Client: The target is an HTH cro/C1-type domain-containing protein from the Microgenomates group.

Target sequence: MGSQQQFGQNIKSARNKTGLTQQQIADKAKMHVNYYARIERGGENPSYEALEKIVKALGIKSSEVLPF

Starting antibody Fv, numbered sequentially along each chain: VH: EVQLQESGAELMKPGASVKISCKATGYTFTDYGMEWIKQRPGHSLEWIGEIFPDDGTTYYNEKVKGKVTFTADASSNTAYMQLSSLTSEDSAVYYCARAKNGGRYWGQGTTLTVSS VL: DIELTQSPATLSVTPGDSVSLSCRASQSVDNSLHWYQQKSHESPRLLIKYISQLHSGIPSRFSGSGSGTDFTLSINSVETEDFGVYFCQQSIDETVTFGGGTKLDIK

Structure prediction before any mutation:
């Protein structure tokens, strides 16, 4: 499993702990749910700005999702 | 190594239905999404949609609403795209592609010809 | 849908020339801008991901630049194997879209 797949799985795991759906997190992060879903499943990497939106929407720090 | 092997070329009549397969090897099938992409002769690439084999979630391009159905069979590592009510506008090469890290690993393409 | 407009539609060059291919997005695509090459009767081949990251195995004569809505693929000293069609692509939105392509022909 590559580091991008692990990164996406860490985001998914963090979302599962919140109990929020992909749509709810995507709305909070101000991005389309299809883009968010691609990130969770390793299809796309976010920019640093998009990552900030995701981690803020999840209520966590980037260190909790980065695989390094 | 990653390989996506699509089913062979199809010659179909208008009004028929066809199911194109894409067998994946070299990676964990349920870890990534599978996309389907259409290319008509002399035209650019057109994204049809994607399926996530882990839970069966699908997203379709609005332009193909009602034309296309995706399925996936994790036991055979195979994704399927069914096209219904074929017209000459459906004549194209159809690619499956696994999306990873901003890129895609592409199948070899399936040529569909719809001719009366 | 986000429209990607590529120019020129066709570019005829001699091997050894350096070229730039343009891709303009109808709205910002953040870093989600990737470049593909397609040769006749072949599947597309990834060249550049995330605007400027050269994909593994791609020759260093290829480079990408740009931001926001304006992007450029550059080929320094075109080789005969580089002739084909080049597409830009984005995945920032509901629908993944590709540009119309730039055909790189031998002069």
């Amino acid at each position: 499993m590559g580091s991008q797949q692990q990164f996406g799985q860490n985001i998914k795991s963090a979302r599962n702990k919140t109990g929020l759906t992909q749509q709810q997190i995507a709305d909070k992060a101000k991005m389309h749910v299809n883009y968010y879903a691609r990130i969770e499943r390793g299809g796309e990497n976010p920019s640093y700005e998009a990552l900030e939106k995701i981690v803020k929407a999840l209520g966590i720090k980037s260190s909790e999702v980065l695989p390094f | 190594e990653v390989q996506l092997q699509e089913s062979g070329a199809e010659l179909m009549k208008p009004g028929a239905s066809v199911k194109i397969s894409c067998k994946a090897t070299g990676y964990t099938f349920t870890d990534y999404g599978m996309e389907w992409i259409k290319q008509r002769p002399g035209h650019s690439l057109e994204w049809i949609g994607e399926i996530f084999p882990d839970d069966g979630t699908t997203y379709y391009n609005e332009k193909v609403k009602g034309k296309v159905t995706f399925t996936a069979d994790a036991s055979s590592n195979t994704a399927y795209m069914q096209l219904s009510s074929l017209t000459s506008e459906d004549s194209a090469v159809y690619y499956c592609a696994r999306a990873k890290n901003g890129g895609r690993y592409w199948g070899q393409g399936t040529t569909l010809t719809v001719s009366s | 849908d986000i429209e990607l407009t590529q120019s020129p539609a066709t570019l005829s060059v001699t091997p050894g020339d350096s070229v730039s291919l343009s891709c303009r997005a109808s709205q910002s695509v953040d870093n989600s801008l990737h470049w593909y090459q397609q040769k006749s009767h072949e599947s597309p081949r990834l060249l550049i991901k995330y605007i400027s990251q050269l994909h593994s195995g791609i020759p260093s004569r290829f480079s990408g630049s740009g931001s926001g809505t304006d992007f450029t693929l550059s080929i320094n000293s075109v080789e005969t194997e580089d002739f084909g069609v080049y597409f830009c692509q984005q995945s920032i939105d509901e629908t993944v879209t590709f540009g119309g392509g730039t055909k790189l022909d031998i002069k």

Consultant: Every structure and binding change here comes from computation, not from measurement.

Client: What does VL Asp93Gly do?

Consultant: The modelled interaction gets stronger, so this becomes the working design. In CDR-L3, Asp93 makes a backbone hydrogen bond to target Arg38, whereas glycine only grazes target His32 and Asn34. The contacts do not explain the gain, though a more flexible loop may settle better.

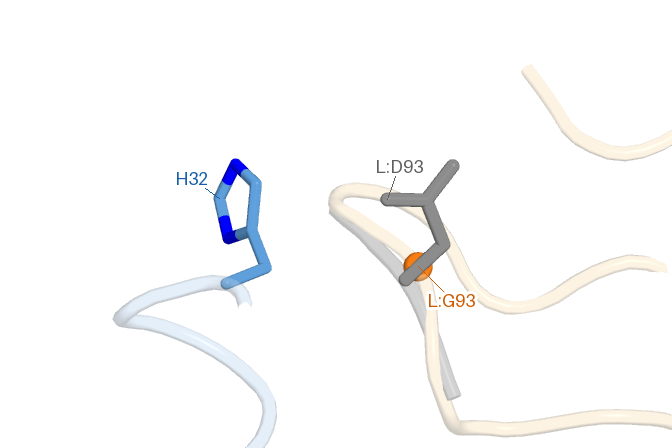
VL Asp93Gly near target His32, with old side chains gray, new ones orange and target residues blue. Throughout, dashed lines are the polar contacts of just the one model drawn; the text goes by what most predictions agree on, which may be fewer bonds.

Client: What about VH Asp55Gly + VL Ser32Gly + VL Val96Ala?

Consultant: That is predicted to be very harmful, and no reliable binding pose emerges. It removes Asp55's salt bridge from CDR-H2 to target Arg41 and Ser32's hydrogen bond from CDR-L1 to target Glu44, while trimming Val96 beside target Arg38. Any of these could matter.

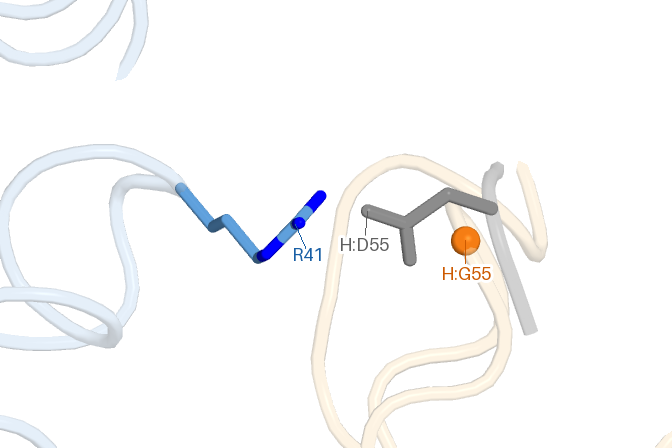
VH Asp55Gly and target Arg41.

Client: And VH Asp55Arg alone?

Consultant: The modelled interaction gets much weaker. The salt bridge to target Arg41 disappears, and the new arginine finds no lasting partner, probably because like charges repel. VL His34 and Ser91 also lose contacts with target Glu44.

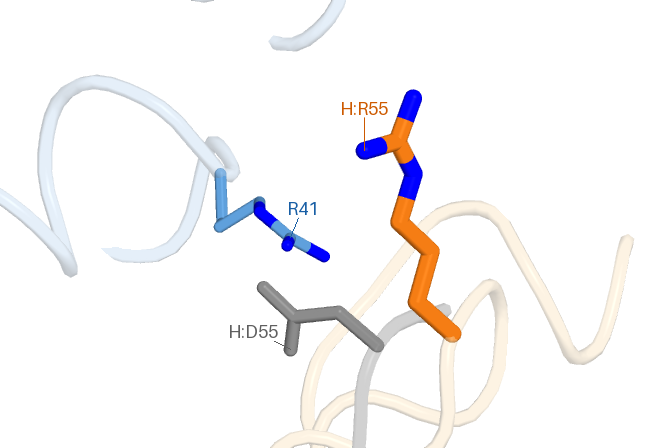
VH Asp55Arg and target Arg41.

Client: How does VH Asp31His + VH Asn101Ser + VL Ser91Leu fare?

Consultant: It is far inferior by the score, with no trustworthy pose. In the working design, Asp31 in CDR-H1 rests against target Gln5, while Asn101 in CDR-H3 touches target Gln4 and hydrogen-bonds to Gly42, Gly43 and Asn45. Ser91 in CDR-L3 hydrogen-bonds to target Glu44, which leucine's side chain cannot do. The effects cannot be separated.

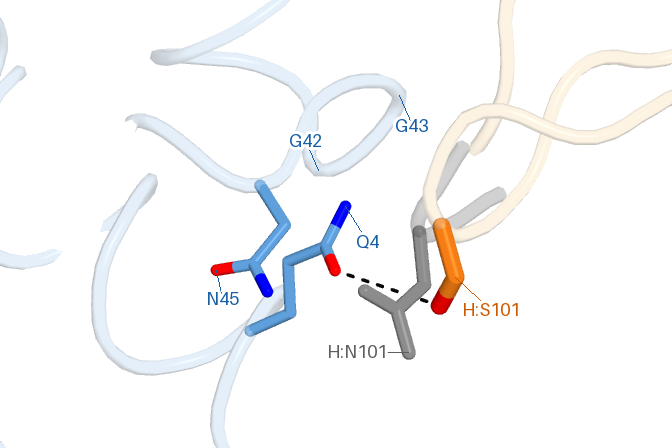
VH Asn101Ser with target Gln4, Gly42, Gly43 and Asn45.

Client: What happens with VH Asp54Tyr?

Consultant: It is expected to hurt. This CDR-H2 aspartate also pairs with target Arg41, and the neutral tyrosine makes no consistent contact. VH Arg104 gains a salt bridge to target Glu44, but VL loses contacts with target Glu44 and Asn45. Negative charge seems useful near Arg41.

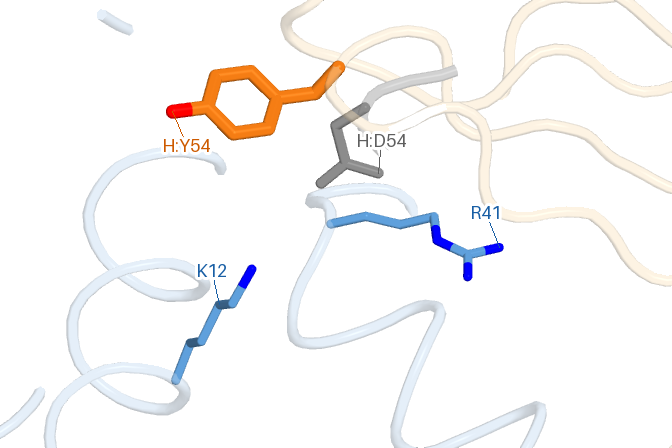
VH Asp54Tyr with target Lys12 and Arg41.

Client: And VH Ala99Glu?

Consultant: The modelled interaction gets weaker. Ala99 in CDR-H3 only skims target Gly42 and Gly43, while glutamate presses against Gly43 and forms a salt bridge with target Arg38. However, VL His34 and Ser91 lose contacts with target Glu44, so the added bulk and charge may disturb more than they supply.

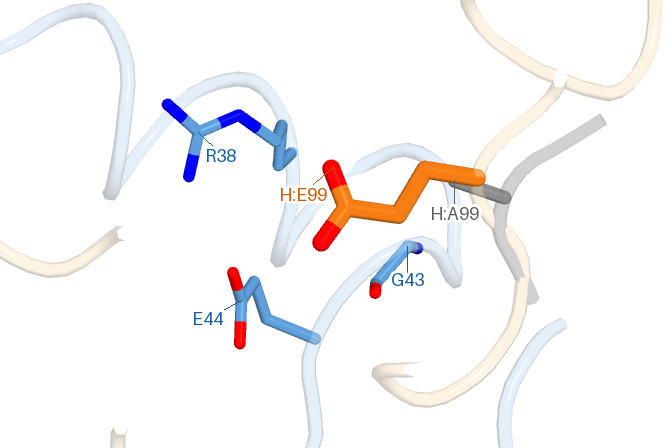
VH Ala99Glu with target Arg38, Gly43 and Glu44.

Client: What comes of VH Glu50Arg + VH Phe52Gly + VL Glu94Gln?

Consultant: It is expected to hurt badly, and the pose becomes uncertain. In CDR-H2, Glu50's salt bridge to target Arg38 gives way to a like charge, and the Phe52 ring that lies against target Arg41 is removed. Glu94 in CDR-L3 contacts target His32 and Asn34. The charge reversal is a plausible cause, but is not isolated.

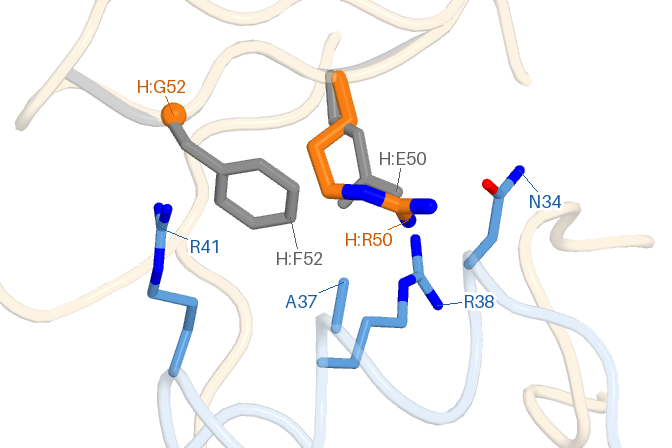
VH Glu50Arg + VH Phe52Gly, laid onto the earlier design's pose, with target Asn34, Ala37, Arg38 and Arg41.

Client: How about VH Tyr32Asp + VL Ser32Asn + VL Ser91Asp?

Consultant: That variant is far inferior by the score, and its pose shifts. VH position 32, in CDR-H1, loses its packing against target Gln5 and Gly42. Both VL serines give up hydrogen bonds to target Glu44, with Asn32 touching target Tyr35 instead. Asp91 gains a salt bridge to target Arg38 but sits close to Glu44, which probably repels it.

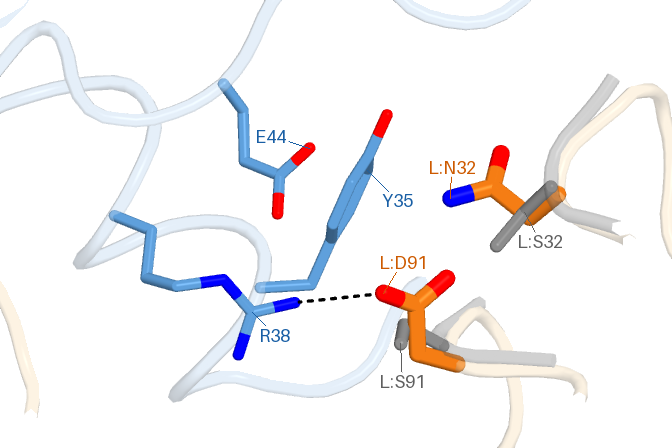
VL Ser91Asp + VL Ser32Asn with target Tyr35, Arg38 and Glu44, the old binder laid onto the new pose.

Client: And VH Phe52Tyr + VH Asn101Ser + VL Asn31Asp?

Consultant: The prediction is very harmful, with no dependable pose. The changes affect the ring against target Arg41, Asn101's contacts around target Gly43, and Asn31 in CDR-L1, which hydrogen-bonds to the target Asn45 backbone and touches Ser47. Both variants containing Ser101 fare badly, but each carries other replacements.

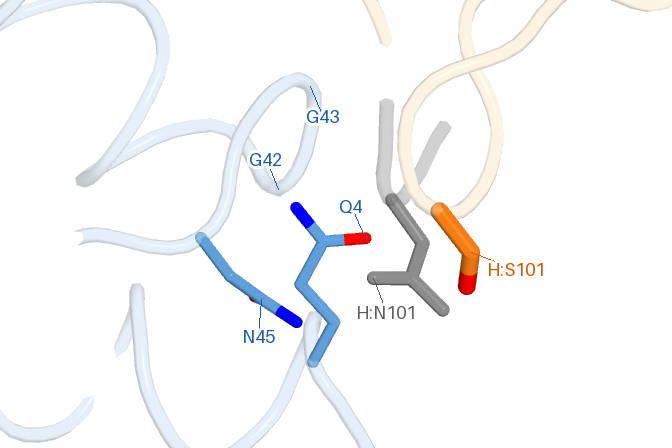
VH Asn101Ser, laid onto the earlier design's pose, with target Gln4, Gly42, Gly43 and Asn45.

Client: What does VH Gly33Asp + VL Ser91Arg + VL Val96Ile do?

Consultant: The modelled interaction gets stronger, making this the working design. In CDR-H1, Asp33 forms a salt bridge with target Arg41 where glycine had no regular contact. VH Glu50 joins it, while VH Asp54 and Asp55 let go. Arg91 turns a hydrogen bond with target Glu44 into a salt bridge and makes a backbone hydrogen bond to target Arg38, despite their like charges. The larger Ile96, in CDR-L3, fits against Arg38. Better charge pairing and packing may both contribute.

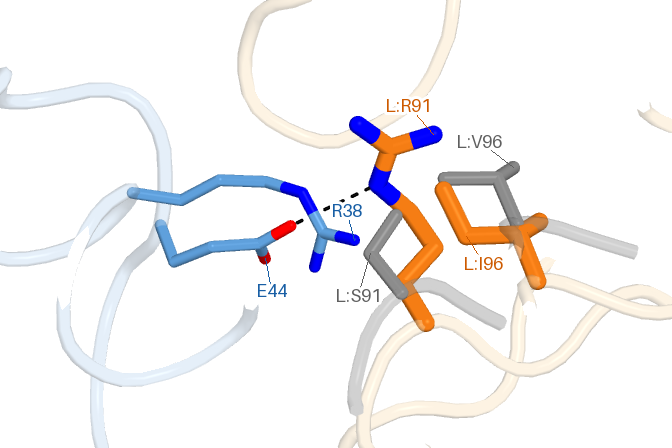
VL Ser91Arg + VL Val96Ile with target Arg38 and Glu44.

Client: What about VH Phe52Tyr + VH Ala99Pro + VH Asn101Gly?

Consultant: It is expected to hurt greatly. Tyr52 keeps the packing against target Arg41, and position 99 has no stable contact before or after. Gly101 loses asparagine's hydrogen bond to target Gln4 and the backbone bond to Gly43, perhaps because the CDR-H3 loop changes shape.

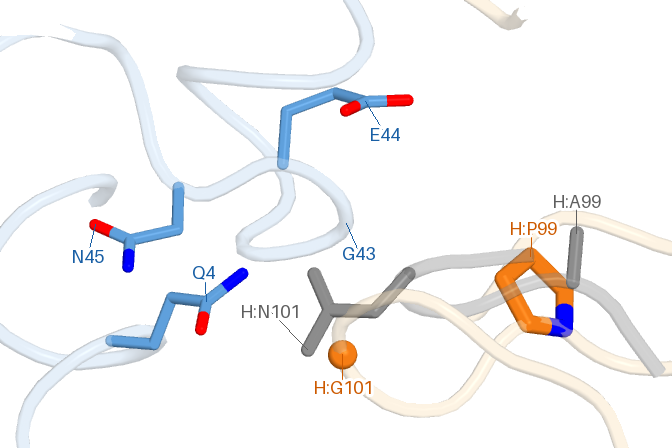
VH Asn101Gly + VH Ala99Pro with target Gln4, Gly43, Glu44 and Asn45.

Client: And VH Phe52Tyr + VH Asn101Gly + VH Arg104Ser?

Consultant: This one is superior by the score and becomes the working design. Tyr52 again lies against target Arg41, but Gly101 now keeps the backbone bond to target Gly43. VH Lys100 gains contact with target Gln4, and VH Tyr59 hydrogen-bonds to Arg41. Position 104 in CDR-H3 has no persistent contact either way. The contrast with the previous variant comes from having Ala99, Ser104 or both, possibly through loop shape.

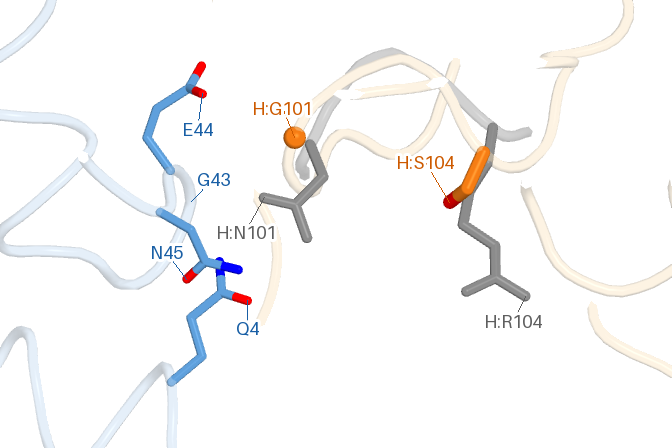
VH Asn101Gly + VH Arg104Ser with target Gln4, Gly43, Glu44 and Asn45.

Client: What does VH Asp31Gln change?

Consultant: It is predicted to be harmless, with no clear gain, so the working design stays. Both side chains merely brush target Gln5 and Arg41, suggesting that the charge here matters little.

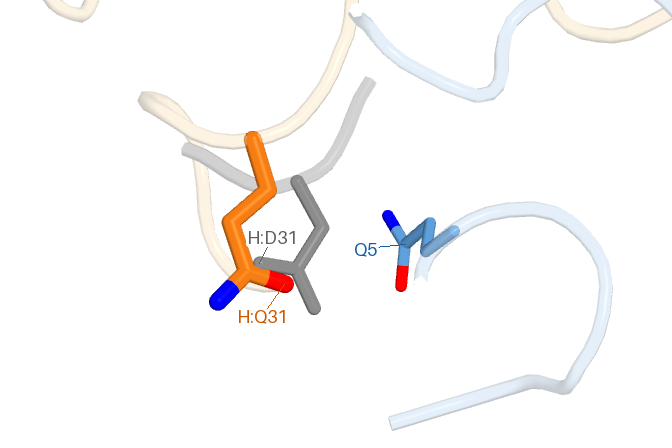
VH Asp31Gln and target Gln5.

Client: And VH Asp31Gln + VH Ala99Pro + VL Ser52Asn?

Consultant: The modelled interaction stays about the same, and the variant is not kept. Gln31 remains peripheral, while VH position 99 and VL position 52, in CDR-L2, stay clear of the target. VH Tyr32 gains contacts with target Gln5 as others with Gln4, Arg38 and Arg41 fade. Proline at 99 is therefore tolerated in this background.

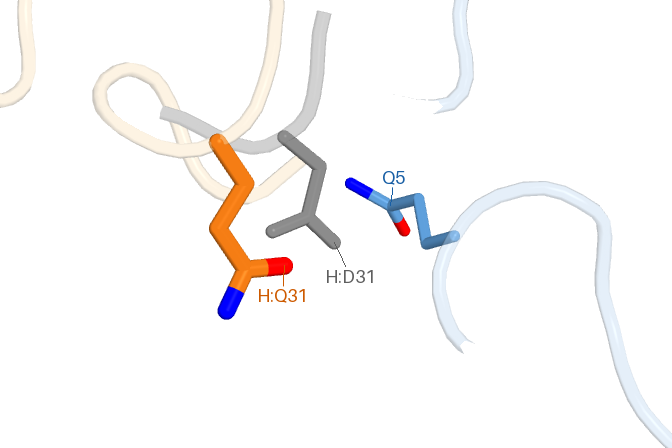
VH Asp31Gln beside target Gln5.

Client: How does VH Asp31Asn + VL Arg91Gly + VL Gly93Asp fare?

Consultant: It is predicted to be very harmful, leaving no convincing pose. Asp31 contributes little contact, but Gly91 cannot form the salt bridge to target Glu44, and Asp93, near target His32, undoes an earlier favorable replacement. The VL changes are the likelier causes.

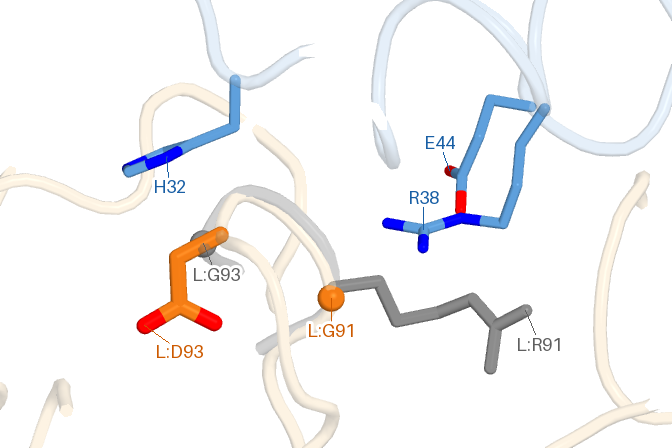
VL Arg91Gly + VL Gly93Asp with target His32, Arg38 and Glu44.

Client: What about VH Asp33Pro?

Consultant: The modelled interaction gets much weaker. Proline loses the salt bridge to target Arg41, and VH Glu50 and Tyr59 lose their bonds to it too. VH Asp54 and Asp55 pair with Arg41 again, evidently without compensating. Asp33 seems to hold this arrangement together, although proline may also distort the backbone.

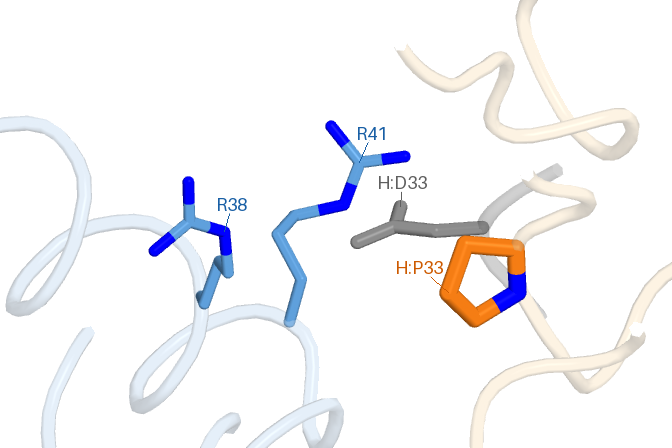
VH Asp33Pro with target Arg38 and Arg41.

Client: And VL Tyr50Phe + VL Arg91His + VL Ile92Thr?

Consultant: That is far inferior by the score, without a credible pose. Tyr50 in CDR-L2 hydrogen-bonds to target Glu44 and the Asn45 backbone, and phenylalanine lacks its hydroxyl. Histidine is shorter than Arg91 and mostly neutral, so it is a poorer partner for Glu44. Threonine offers less nonpolar surface than Ile92, in CDR-L3, against target Tyr35. Their individual costs are unknown.

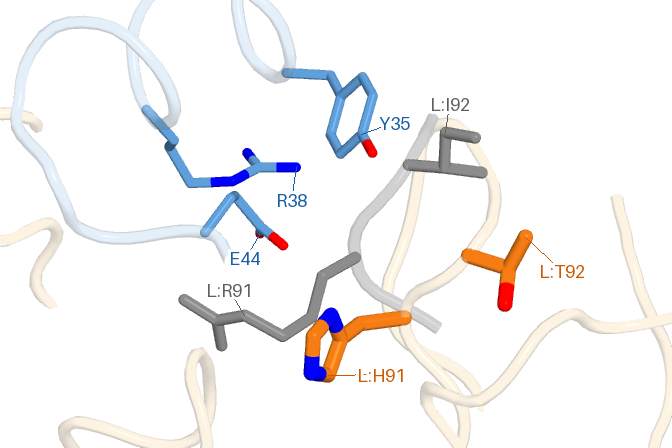
VL Arg91His + VL Ile92Thr with target Tyr35, Arg38 and Glu44.

Client: Which design comes out best?

Consultant: It carries VH Gly33Asp + VH Phe52Tyr + VH Asn101Gly + VH Arg104Ser + VL Ser91Arg + VL Asp93Gly + VL Val96Ile. Its modelled interaction is much stronger than the starting design's, and its interface is predicted with confidence.

Final sequence: VH: EVQLQESGAELMKPGASVKISCKATGYTFTDYDMEWIKQRPGHSLEWIGEIYPDDGTTYYNEKVKGKVTFTADASSNTAYMQLSSLTSEDSAVYYCARAKGGGSYWGQGTTLTVSS VL: DIELTQSPATLSVTPGDSVSLSCRASQSVDNSLHWYQQKSHESPRLLIKYISQLHSGIPSRFSGSGSGTDFTLSINSVETEDFGVYFCQQRIGETITFGGGTKLDIK

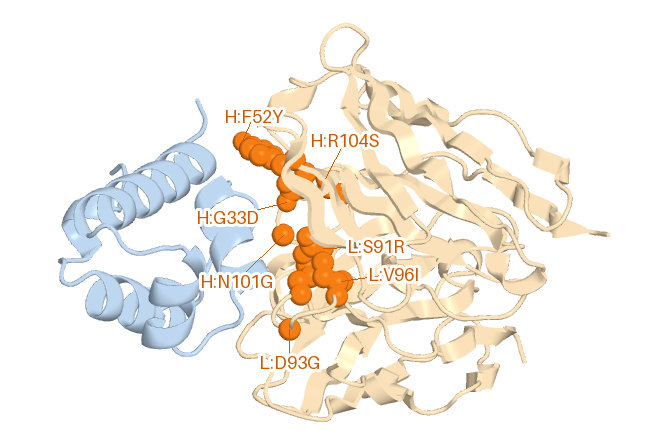
The whole final complex, with the target pale blue, the binder pale orange and side chains that differ from the start as orange spheres.

Client: So what does this target want from a binder?

Consultant: The predictions favor matching the charges on two neighboring patches. The target's helical Arg38 and Arg41 suit acids at VH 33 and 50, with aromatic rings at VH 52 and 59 against Arg41 and a hydrophobic side chain at VL 96 against Arg38. The target's loop residue Glu44 suits arginine at VL 91 and tyrosine at VL 50.

Around these, they favor a VH 101 backbone that can bond to target Gly43, isoleucine at VL 92 against target Tyr35, and glycine at VL 93. Many of these preferences rest on combined replacements, so they are less certain individually.

They disfavor positive charge facing the target arginines, proline at VH 33, and acids at VH 99 or VL 91 that reach Arg38 while contacts with Glu44 are lost. A new salt bridge is expected to help only if it does not cost more elsewhere in the interface.